Researcher: The target is the sensory/regulatory protein RpfC from Planctomycetaceae.

Target sequence: MNLAKESMSDASPQLLVADDDCAFRETVLEFLEPHFQTIAVDCAEHAIEVVSTTSIDVVLFDMHMHVMTGLDAIRWLREHQSRLPCILMTSDLSQELEAEAYGLETFSVLRKPPRAQHLIDTIHCALEL

Starting antibody Fv, numbered sequentially along each chain: VH: QITLKESGPTLVKPTQTLTLTCTFSGFSLSTSKVDVSWIRQPPGKALEWLASIYLDNEKDNNPSLKSRLTVTKDTSKNQVVLTMTNMDPVDTATYYCARERALEVFAFALDVWGQGTLVTVSS VL: DIQMTQSPSSLSTSVGDRVTITCRASQGIYKFLAWYQQKPGKAPKLLIYAASKLHSGVASRFSGSGSGTDFTFTISSLQPEDVATYFCQQIYSFPFTFGQGTKLEIK

Modelled complex:
């Protein structure tokens, strides 16, 4: 399996998915590929590298990645003057997490797994920013 | 084993407010990552989704009933409560609560249902 | 709202026969569809999720297929205990609408 794919046209929005769950990544990519140019990575550090070297329009971060969490990655991006729209996914949604994420200008915090239409709608809204 | 049970009045007069309680046994709403939905079925008719309350306390109501419905969760009592205002004879139905969860990524379903409670709305 | 249209509305057939029920969505819902069985006086029971995946504890004679807008539910060999009403539900986009149901009877 290829963790990154860049065969899409420049006119298509570019989505990055960072999640260390291979089954989740594969399913989400299959669902999203008809709608977006999609690149997938398995850790936050690689996601930061891709954002730094490739034109990315929206990032979908899993919260629970080892070493660096999705929230840690968003914090890093904001500390490095990026306003890239980020969507954070977590199976452990709480008011405390939401407050912290929105304090870092996270576009949305979604429960994991998200509902399919809710994910699509959220990505479309983030792209309009 | 997980069970859900609806409780509340079985007879309501027109214009009154209906309050139904769904009580969970065999799992905890405070620690479980599940959604809870209310569904009704008029006698001999199709099932109609009413409302859901999610793990994060977000809620969705059927647009056709929007302002009439309130759903709340009381994790200390392991309960979800549906309130429906301004009852009318057309609201006569069996009311169910059900657990909804993802059985696979994006593959949600109502995997556990309560027994249902018939609510009759008449003078 | 996504409308779910089931056919037939009722069906009477013999034990051992193959039963086919269809469900059509008014717009594409990928594979996000569930099938439920409701016996008289009882709550619905989940049979199939994700259009084709059999829920735990459900007999293997039940199956589902389809994607997009057209879905099929099949009982490979009808048993007496399968007398029920069968409903599809789309779970792609709220409101999560149900089909009108198919009442299955034995001749």
């Amino acid at each position: 399996m290829n963790l990154a794919k860049e065969s899409m046209s420049d006119a298509s929005p570019q989505l990055l998915v960072a999640d260390d769950d291979c089954a989740f990544r594969e399913t989400v990519l299959e669902f999203l590929e008809p709608h977006f140019q999609t690149i997938a990575v398995d850790c936050a550090e690689h996601a930061i590298e891709v954002v730094s070297t490739t034109s990315i329009d929206v990032v979908l971060f899993d919260m629970h990645m080892h070493v660096m969490t999705g929230l840690d990655a968003i914090r890093w991006l904001r500390e490095h003057q990026s306003r890239l729209p980020c969507i954070l996914m977590t199976s452990d949604l709480s008011q405390e997490l939401e407050a912290e994420a929105y304090g870092l200008e996270t576009f949305s915090v979604l429960r994991k797994p998200p509902r399919a239409q809710h994910l699509i709608d959220t990505i479309h809204c983030a792209l309009e920013l | 084993q997980i069970t859900l049970k609806e409780s509340g009045p079985t007879l309501v007069k027109p214009t009154q407010t209906l309050t139904l309680t769904c009580t969970f046994s065999g799992f905890s709403l405070s620690t479980s990552k599940v959604d809870v939905s209310w569904i009704r079925q008029p006698p001999g008719k199709a099932l109609e989704w009413l409302a859901s309350i999610y793990l994060d306390n977000e809620k969705d109501n059927n647009p056709s009933l929007k302002s009439r419905l309130t759903v709340t969760k009381d994790t200390s009592k392991n309960q979800v409560v549906l309130t429906m205002t301004n009852m009318d004879p057309v609201d006569t139905a069996t009311y169910y609560c059900a657990r909804e969860r993802a059985l696979e990524v994006f593959a949600f379903a109502l995997d556990v249902w309560g027994q249902g409670t018939l609510v009759t709305v008449s003078s | 709202d996504i409308q779910m249209t089931q056919s037939p509305s009722s069906l009477s057939t013999s034990v051992g026969d193959r039963v086919t029920i269809t469900c059509r969505a008014s717009q594409g819902i990928y594979k996000f569809l569930a099938w439920y069985q409701q016996k008289p006086g009882k709550a619905p029971k989940l049979l199939i999720y994700a259009a084709s995946k059999l829920h735990s504890g459900v007999a293997s004679r039940f199956s589902g297929s389809g994607s997009g807008t057209d879905f099929t539910f099949t009982i490979s060999s009808l048993q007496p205990e399968d007398v029920a009403t069968y409903f599809c539900q789309q779970i792609y986009s709220f409101p999560f609408t149900f089909g009108q149901g198919t009442k299955l009877e034995i001749k």

Modeller: The structures and binding effects are computed rather than measured, so they may be mistaken.

Researcher: Are heavy-chain F106→V and F108→L together expected to enhance or reduce affinity?

Modeller: They are expected to reduce it greatly. In the starting design, our first reference, both CDR-H3 rings lie against target P114 and R115, and F106 also reaches target T27, V28, F31, A116 and L119. The variant has no reliable modelled pose. Smaller side chains may underfill this largely nonpolar surface, but the pair doesn't show which substitution matters.

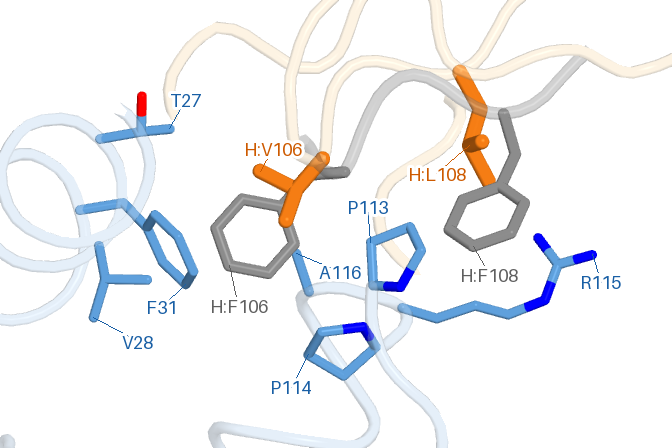
Heavy-chain F106→V and F108→L, with old side chains in gray, new ones in orange and target residues, including F31, P114 and R115, in blue. Dashes in these pictures mark polar contacts in a single prediction; the text counts only contacts that most of the models share.

Researcher: Does light-chain Y30→V make the binder stickier?

Modeller: No, it is predicted to be less sticky. This CDR-L1 tyrosine rests on target F31 and hydrogen-bonds to target H35. Valine's placement is uncertain, but it has no hydroxyl and probably lacks the ring's reach.

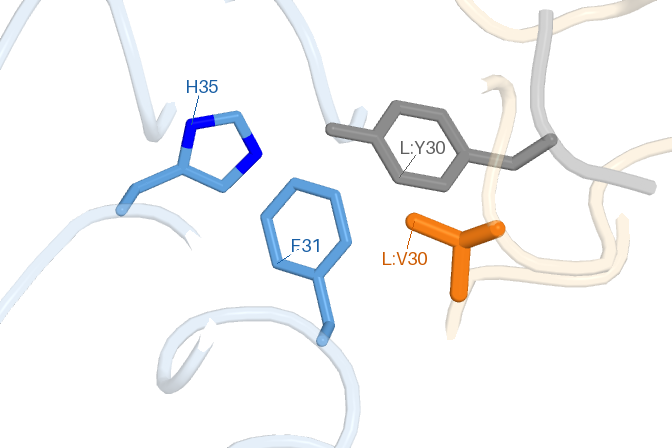
Light-chain Y30→V beside target F31 and H35.

Researcher: Is heavy-chain F108→L alone going to make binding worse?

Modeller: Yes, far worse in the prediction, with no dependable pose. Leucine is still hydrophobic, so the fit against target P114 and R115 may need a flat aromatic face. This substitution could account for the earlier pair's loss, leaving the effect of heavy-chain F106→V unknown.

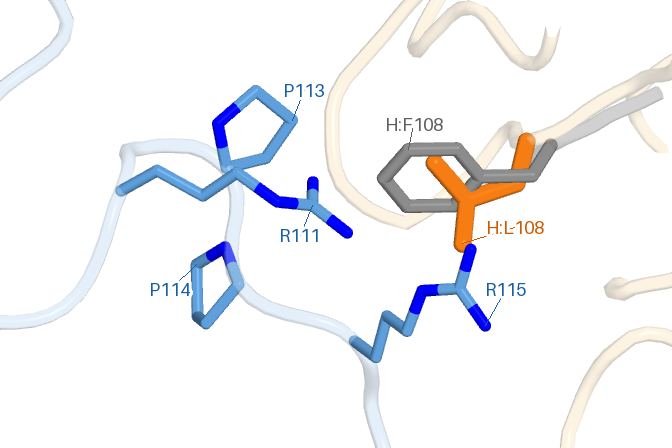
Heavy-chain F108→L near target P113, P114 and R115.

Researcher: Would heavy-chain K33→Y hurt the binder's grip?

Modeller: Yes, it is expected to weaken binding. The CDR-H1 lysine lies against target S91, hydrogen-bonds to its backbone and forms a salt bridge with target D92. Tyrosine removes the charge and adds bulk, and without a trustworthy pose either could be responsible.

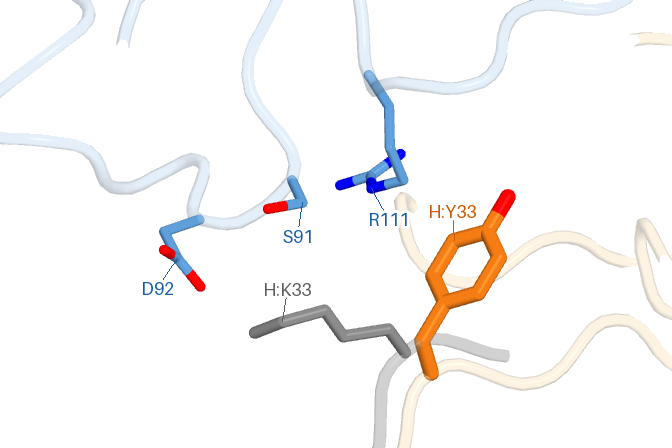
Heavy-chain K33→Y with target S91, D92 and R111.

Researcher: Verdict on heavy-chain E100→W?

Modeller: Predicted to be strongly detrimental. This CDR-H3 glutamate forms a salt bridge with target R115. The variant can't be placed with confidence, but a large neutral ring would forfeit that charge pairing and might crowd the loop.

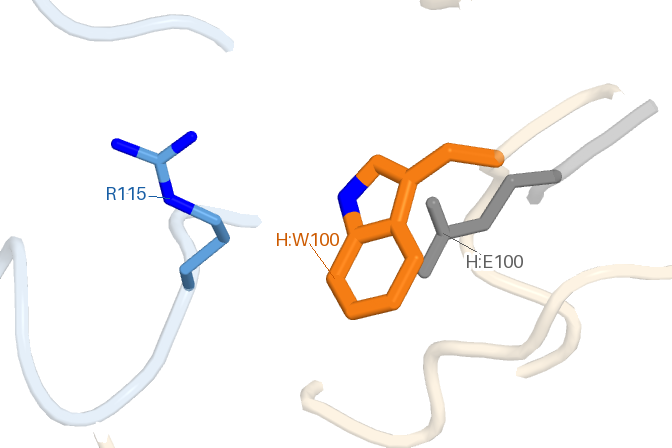
Heavy-chain E100→W beside target R115.

Researcher: Is heavy-chain V105→H expected to be affinity-enhancing or affinity-reducing?

Modeller: Expected to be neither. The CDR-H3 valine touches target F24 and T27, and histidine keeps both while adding A23. Heavy-chain F106 gains target F24 and light-chain K31 forms a salt bridge with target E30, but heavy-chain F108 loses target P114. These shifts may cancel out, and valine stays.

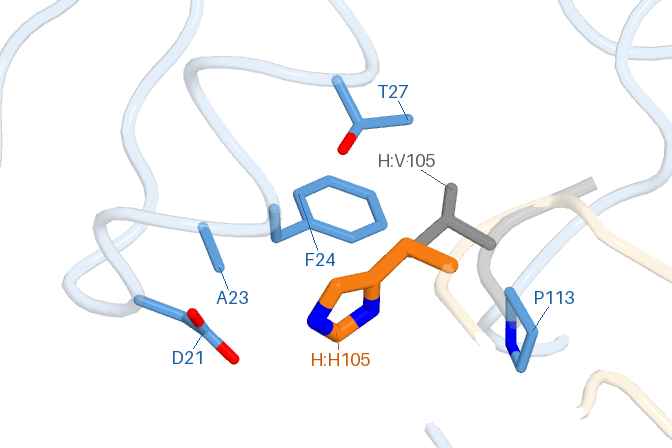
Heavy-chain V105→H near target A23, F24 and T27.

Researcher: Is the variant with heavy-chain D56→H and light-chain Y92→F going to bind worse?

Modeller: Yes, predicted binding is worse. D56, in CDR-H2, touches target L93. Y92, in CDR-L3, sits against target F31, A116 and Q117 and hydrogen-bonds to Q117. Losing the acid or the hydroxyl could matter, but the variant's pose is unclear and neither change is isolated.

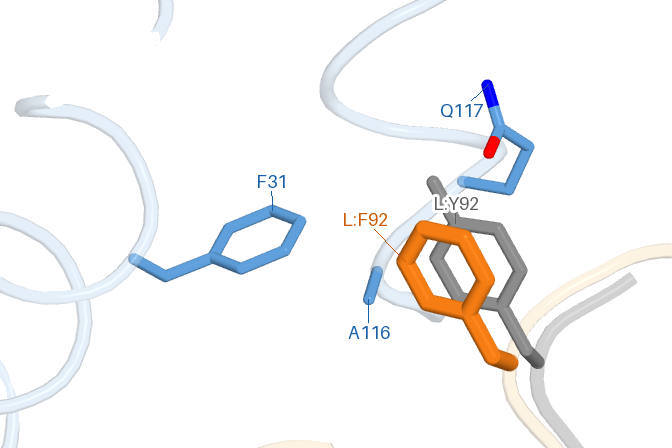
Light-chain Y92→F with target F31, A116 and Q117.

Researcher: Would light-chain I91→S hurt the grip?

Modeller: No, it is predicted to improve it greatly, and this variant becomes the reference. The CDR-L3 isoleucine has no steady target contact, and serine only grazes target R115. Elsewhere, heavy-chain V105 gains target A23, heavy-chain F106 gains target F24, and light-chain Y30 switches its hydrogen bond from target H35 to E30. Heavy-chain K33 loses its hydrogen bond to target S91, and heavy-chain D35 its salt bridge with target R115. Serine's own contact doesn't explain the gain; perhaps a smaller residue lets the neighbouring loops settle better.

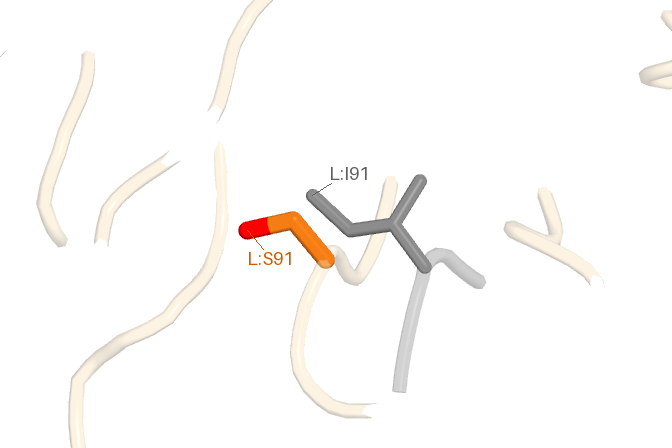
Light-chain I91→S, with no target residue close enough to be drawn.

Researcher: Verdict on heavy-chain L55→Y with light-chain F96→L?

Modeller: Predicted to be beneficial, so both enter the reference. In CDR-H2, leucine makes no lasting contact, whereas tyrosine lies against target R111 and hydrogen-bonds to the backbone of target S91. In CDR-L3, F96 rests on target R115, which its replacement only brushes.

Heavy-chain K33 regains its bond to target S91, heavy-chain D56 meets target R111, and the light-chain S91 backbone hydrogen-bonds to target R115, while light-chain F32 loses target T27. The tyrosine's reach and polar tip are a plausible cause, but the credit belongs to the pair.

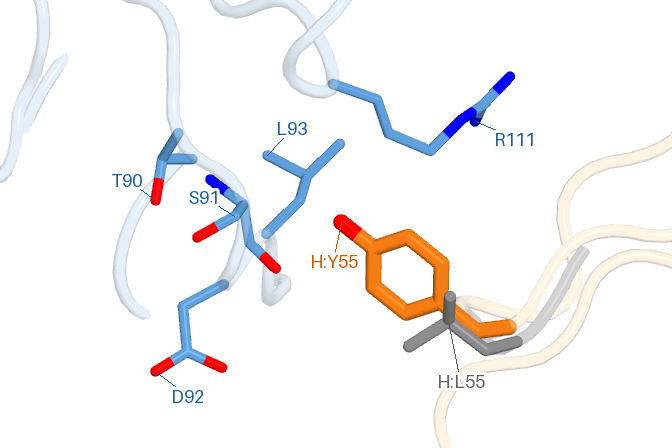
Heavy-chain L55→Y near target S91, D92 and R111.

Researcher: Is heavy-chain F106→R expected to enhance or reduce affinity?

Modeller: Expected to reduce it sharply. In the current reference, the ring nestles among target F24, V28, F31, P113, P114, A116 and L119. No convincing pose emerges with arginine, probably because burying a charge in that hydrophobic patch is costly.

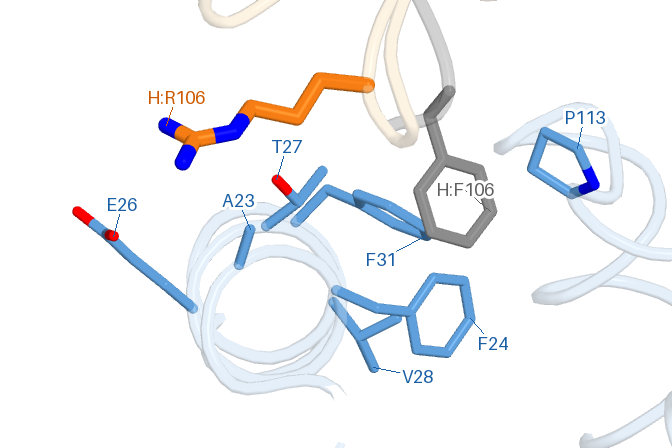
Heavy-chain F106→R among target F24, V28, F31 and P113.

Researcher: Does heavy-chain Y55→F make the binder stickier?

Modeller: No, it is modelled as about equally sticky, so tyrosine stays. Phenylalanine loses the hydrogen bond to the target S91 backbone but touches both that serine and target R111. This suggests the hydroxyl adds little beyond what the ring supplies.

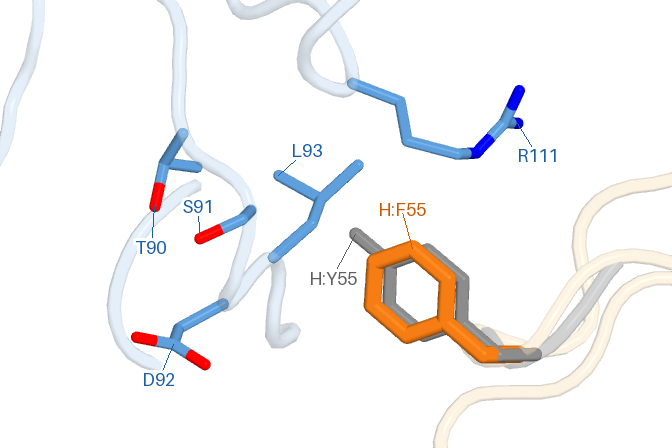
Heavy-chain Y55→F beside target S91 and R111.

Researcher: Is the heavy-chain K33→I variant going to bind worse?

Modeller: No, it is predicted to bind about equally, and lysine is retained. Isoleucine gives up the hydrogen bond to target S91 and the salt bridge with target D92, with no steady contact in return. Those bonds therefore look dispensable. Tyrosine's earlier penalty here may reflect its bulk, although the reference has changed since then.

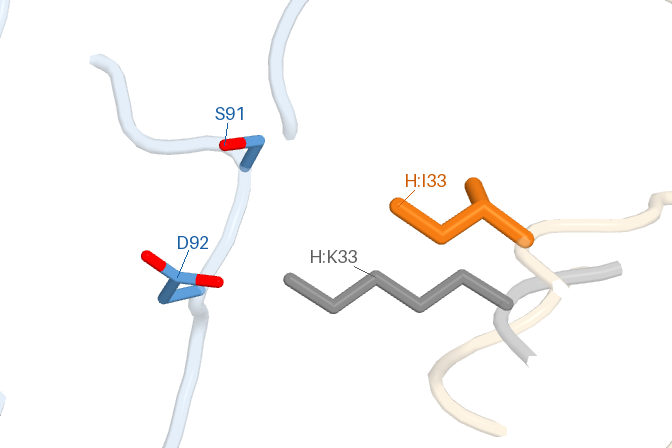
Heavy-chain K33→I with target S91 and D92.

Researcher: Would heavy-chain E58→Q hurt the grip?

Modeller: No, predicted binding holds steady. The CDR-H2 glutamate just skims target R111, while glutamine hydrogen-bonds to it. That bond may merely offset the lost charge attraction, and the reference is unchanged.

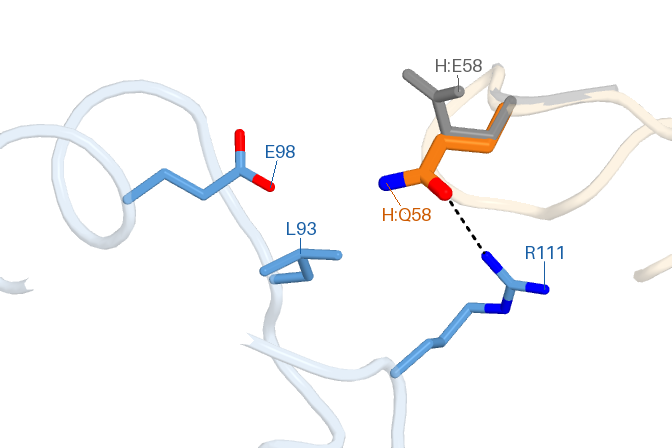
Heavy-chain E58→Q near target L93, E98 and R111.

Researcher: Verdict on heavy-chain A102→M?

Modeller: Neutral in the prediction, so alanine stays. Either side chain at this CDR-H3 position touches target P113. Light-chain F32 gains target T27, but heavy-chain D56 loses target R111 and heavy-chain F108 loses target P114. The extra length seems only to redistribute contacts.

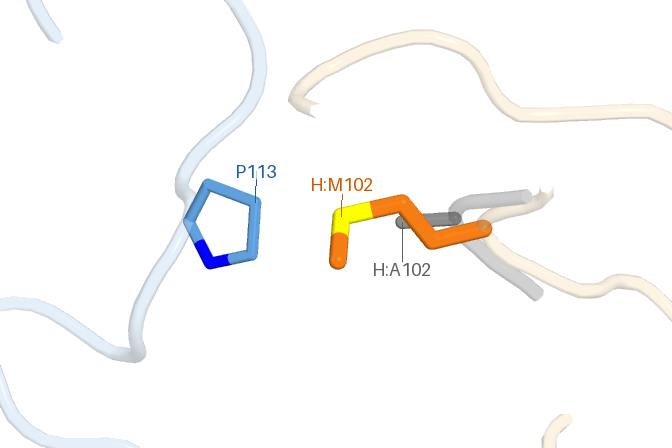
Heavy-chain A102→M beside target P113.

Researcher: Are light-chain Y30→L and F32→L together expected to enhance or reduce affinity?

Modeller: Expected to reduce it. Both CDR-L1 leucines still touch target F31, but position 30 loses its packing and hydrogen bond with target E30, and position 32 loses target A116. Heavy-chain V105 and F106 also lose target A23 and F24, respectively, though heavy-chain Y55 gains a hydrogen bond to the target T90 backbone. Rings probably span this helical surface better, but each one's share is unknown.

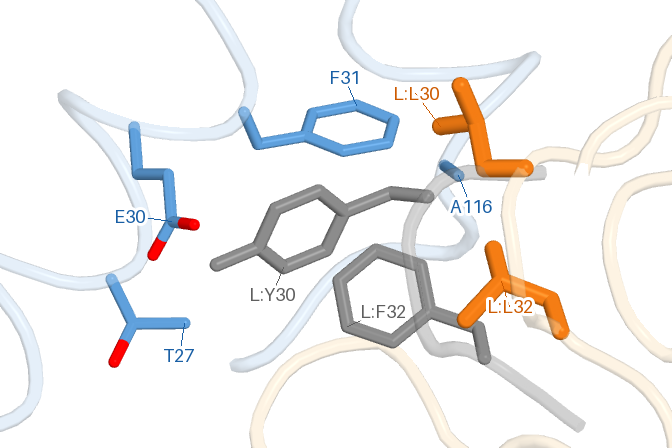
Light-chain Y30→L and F32→L with target T27, E30, F31 and A116.

Researcher: Does heavy-chain F106→M make the binder stickier?

Modeller: Yes, it is predicted to be stickier and becomes the reference. Methionine keeps contact with target F24, F31, P114 and A116 while giving up V28, P113 and L119, so the contacts alone don't explain the gain. Unlike arginine it is nonpolar, and its flexible chain may fit the patch with less strain than a rigid ring.

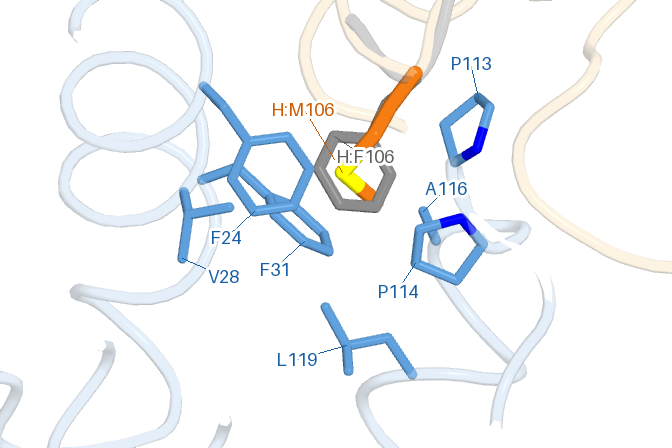
Heavy-chain F106→M among target F24, F31, P114 and A116.

Researcher: Which variant ranks best overall?

Modeller: The one combining heavy-chain L55→Y and F106→M with light-chain I91→S and F96→L. It is predicted to bind far better than the start, and its interface is modelled with confidence.

Final sequence: VH: QITLKESGPTLVKPTQTLTLTCTFSGFSLSTSKVDVSWIRQPPGKALEWLASIYYDNEKDNNPSLKSRLTVTKDTSKNQVVLTMTNMDPVDTATYYCARERALEVMAFALDVWGQGTLVTVSS VL: DIQMTQSPSSLSTSVGDRVTITCRASQGIYKFLAWYQQKPGKAPKLLIYAASKLHSGVASRFSGSGSGTDFTFTISSLQPEDVATYFCQQSYSFPLTFGQGTKLEIK

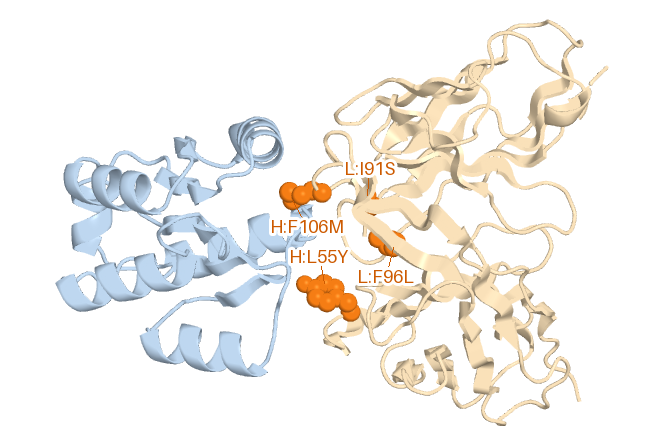
The whole final complex, with the target in pale blue, the binder in pale orange and side chains that differ from the start as orange spheres.

Researcher: What does this target want from a binder?

Modeller: The predictions favor a nonpolar CDR-H3 against target F24, F31, P114 and A116, with methionine at heavy-chain 106 and an aromatic ring at heavy-chain 108. Alongside, they favor glutamate at heavy-chain 100 to pair with target R115.

Around target F31, they favor keeping light-chain Y30, F32 and Y92, although the evidence for the last two comes from paired substitutions. A small serine is much preferred to isoleucine at light-chain 91. Either tyrosine or phenylalanine suits heavy-chain 55, facing target S91 and R111, at least in the company of light-chain L96.

They argue against arginine at heavy-chain 106, leucine at heavy-chain 108, bulky rings at heavy-chain 33 or 100, and smaller aliphatic replacements for the CDR-L1 rings. Heavy-chain 58, 102 and 105 tolerate the substitutions tried without benefiting, so an added contact alone is no reason to expect tighter binding.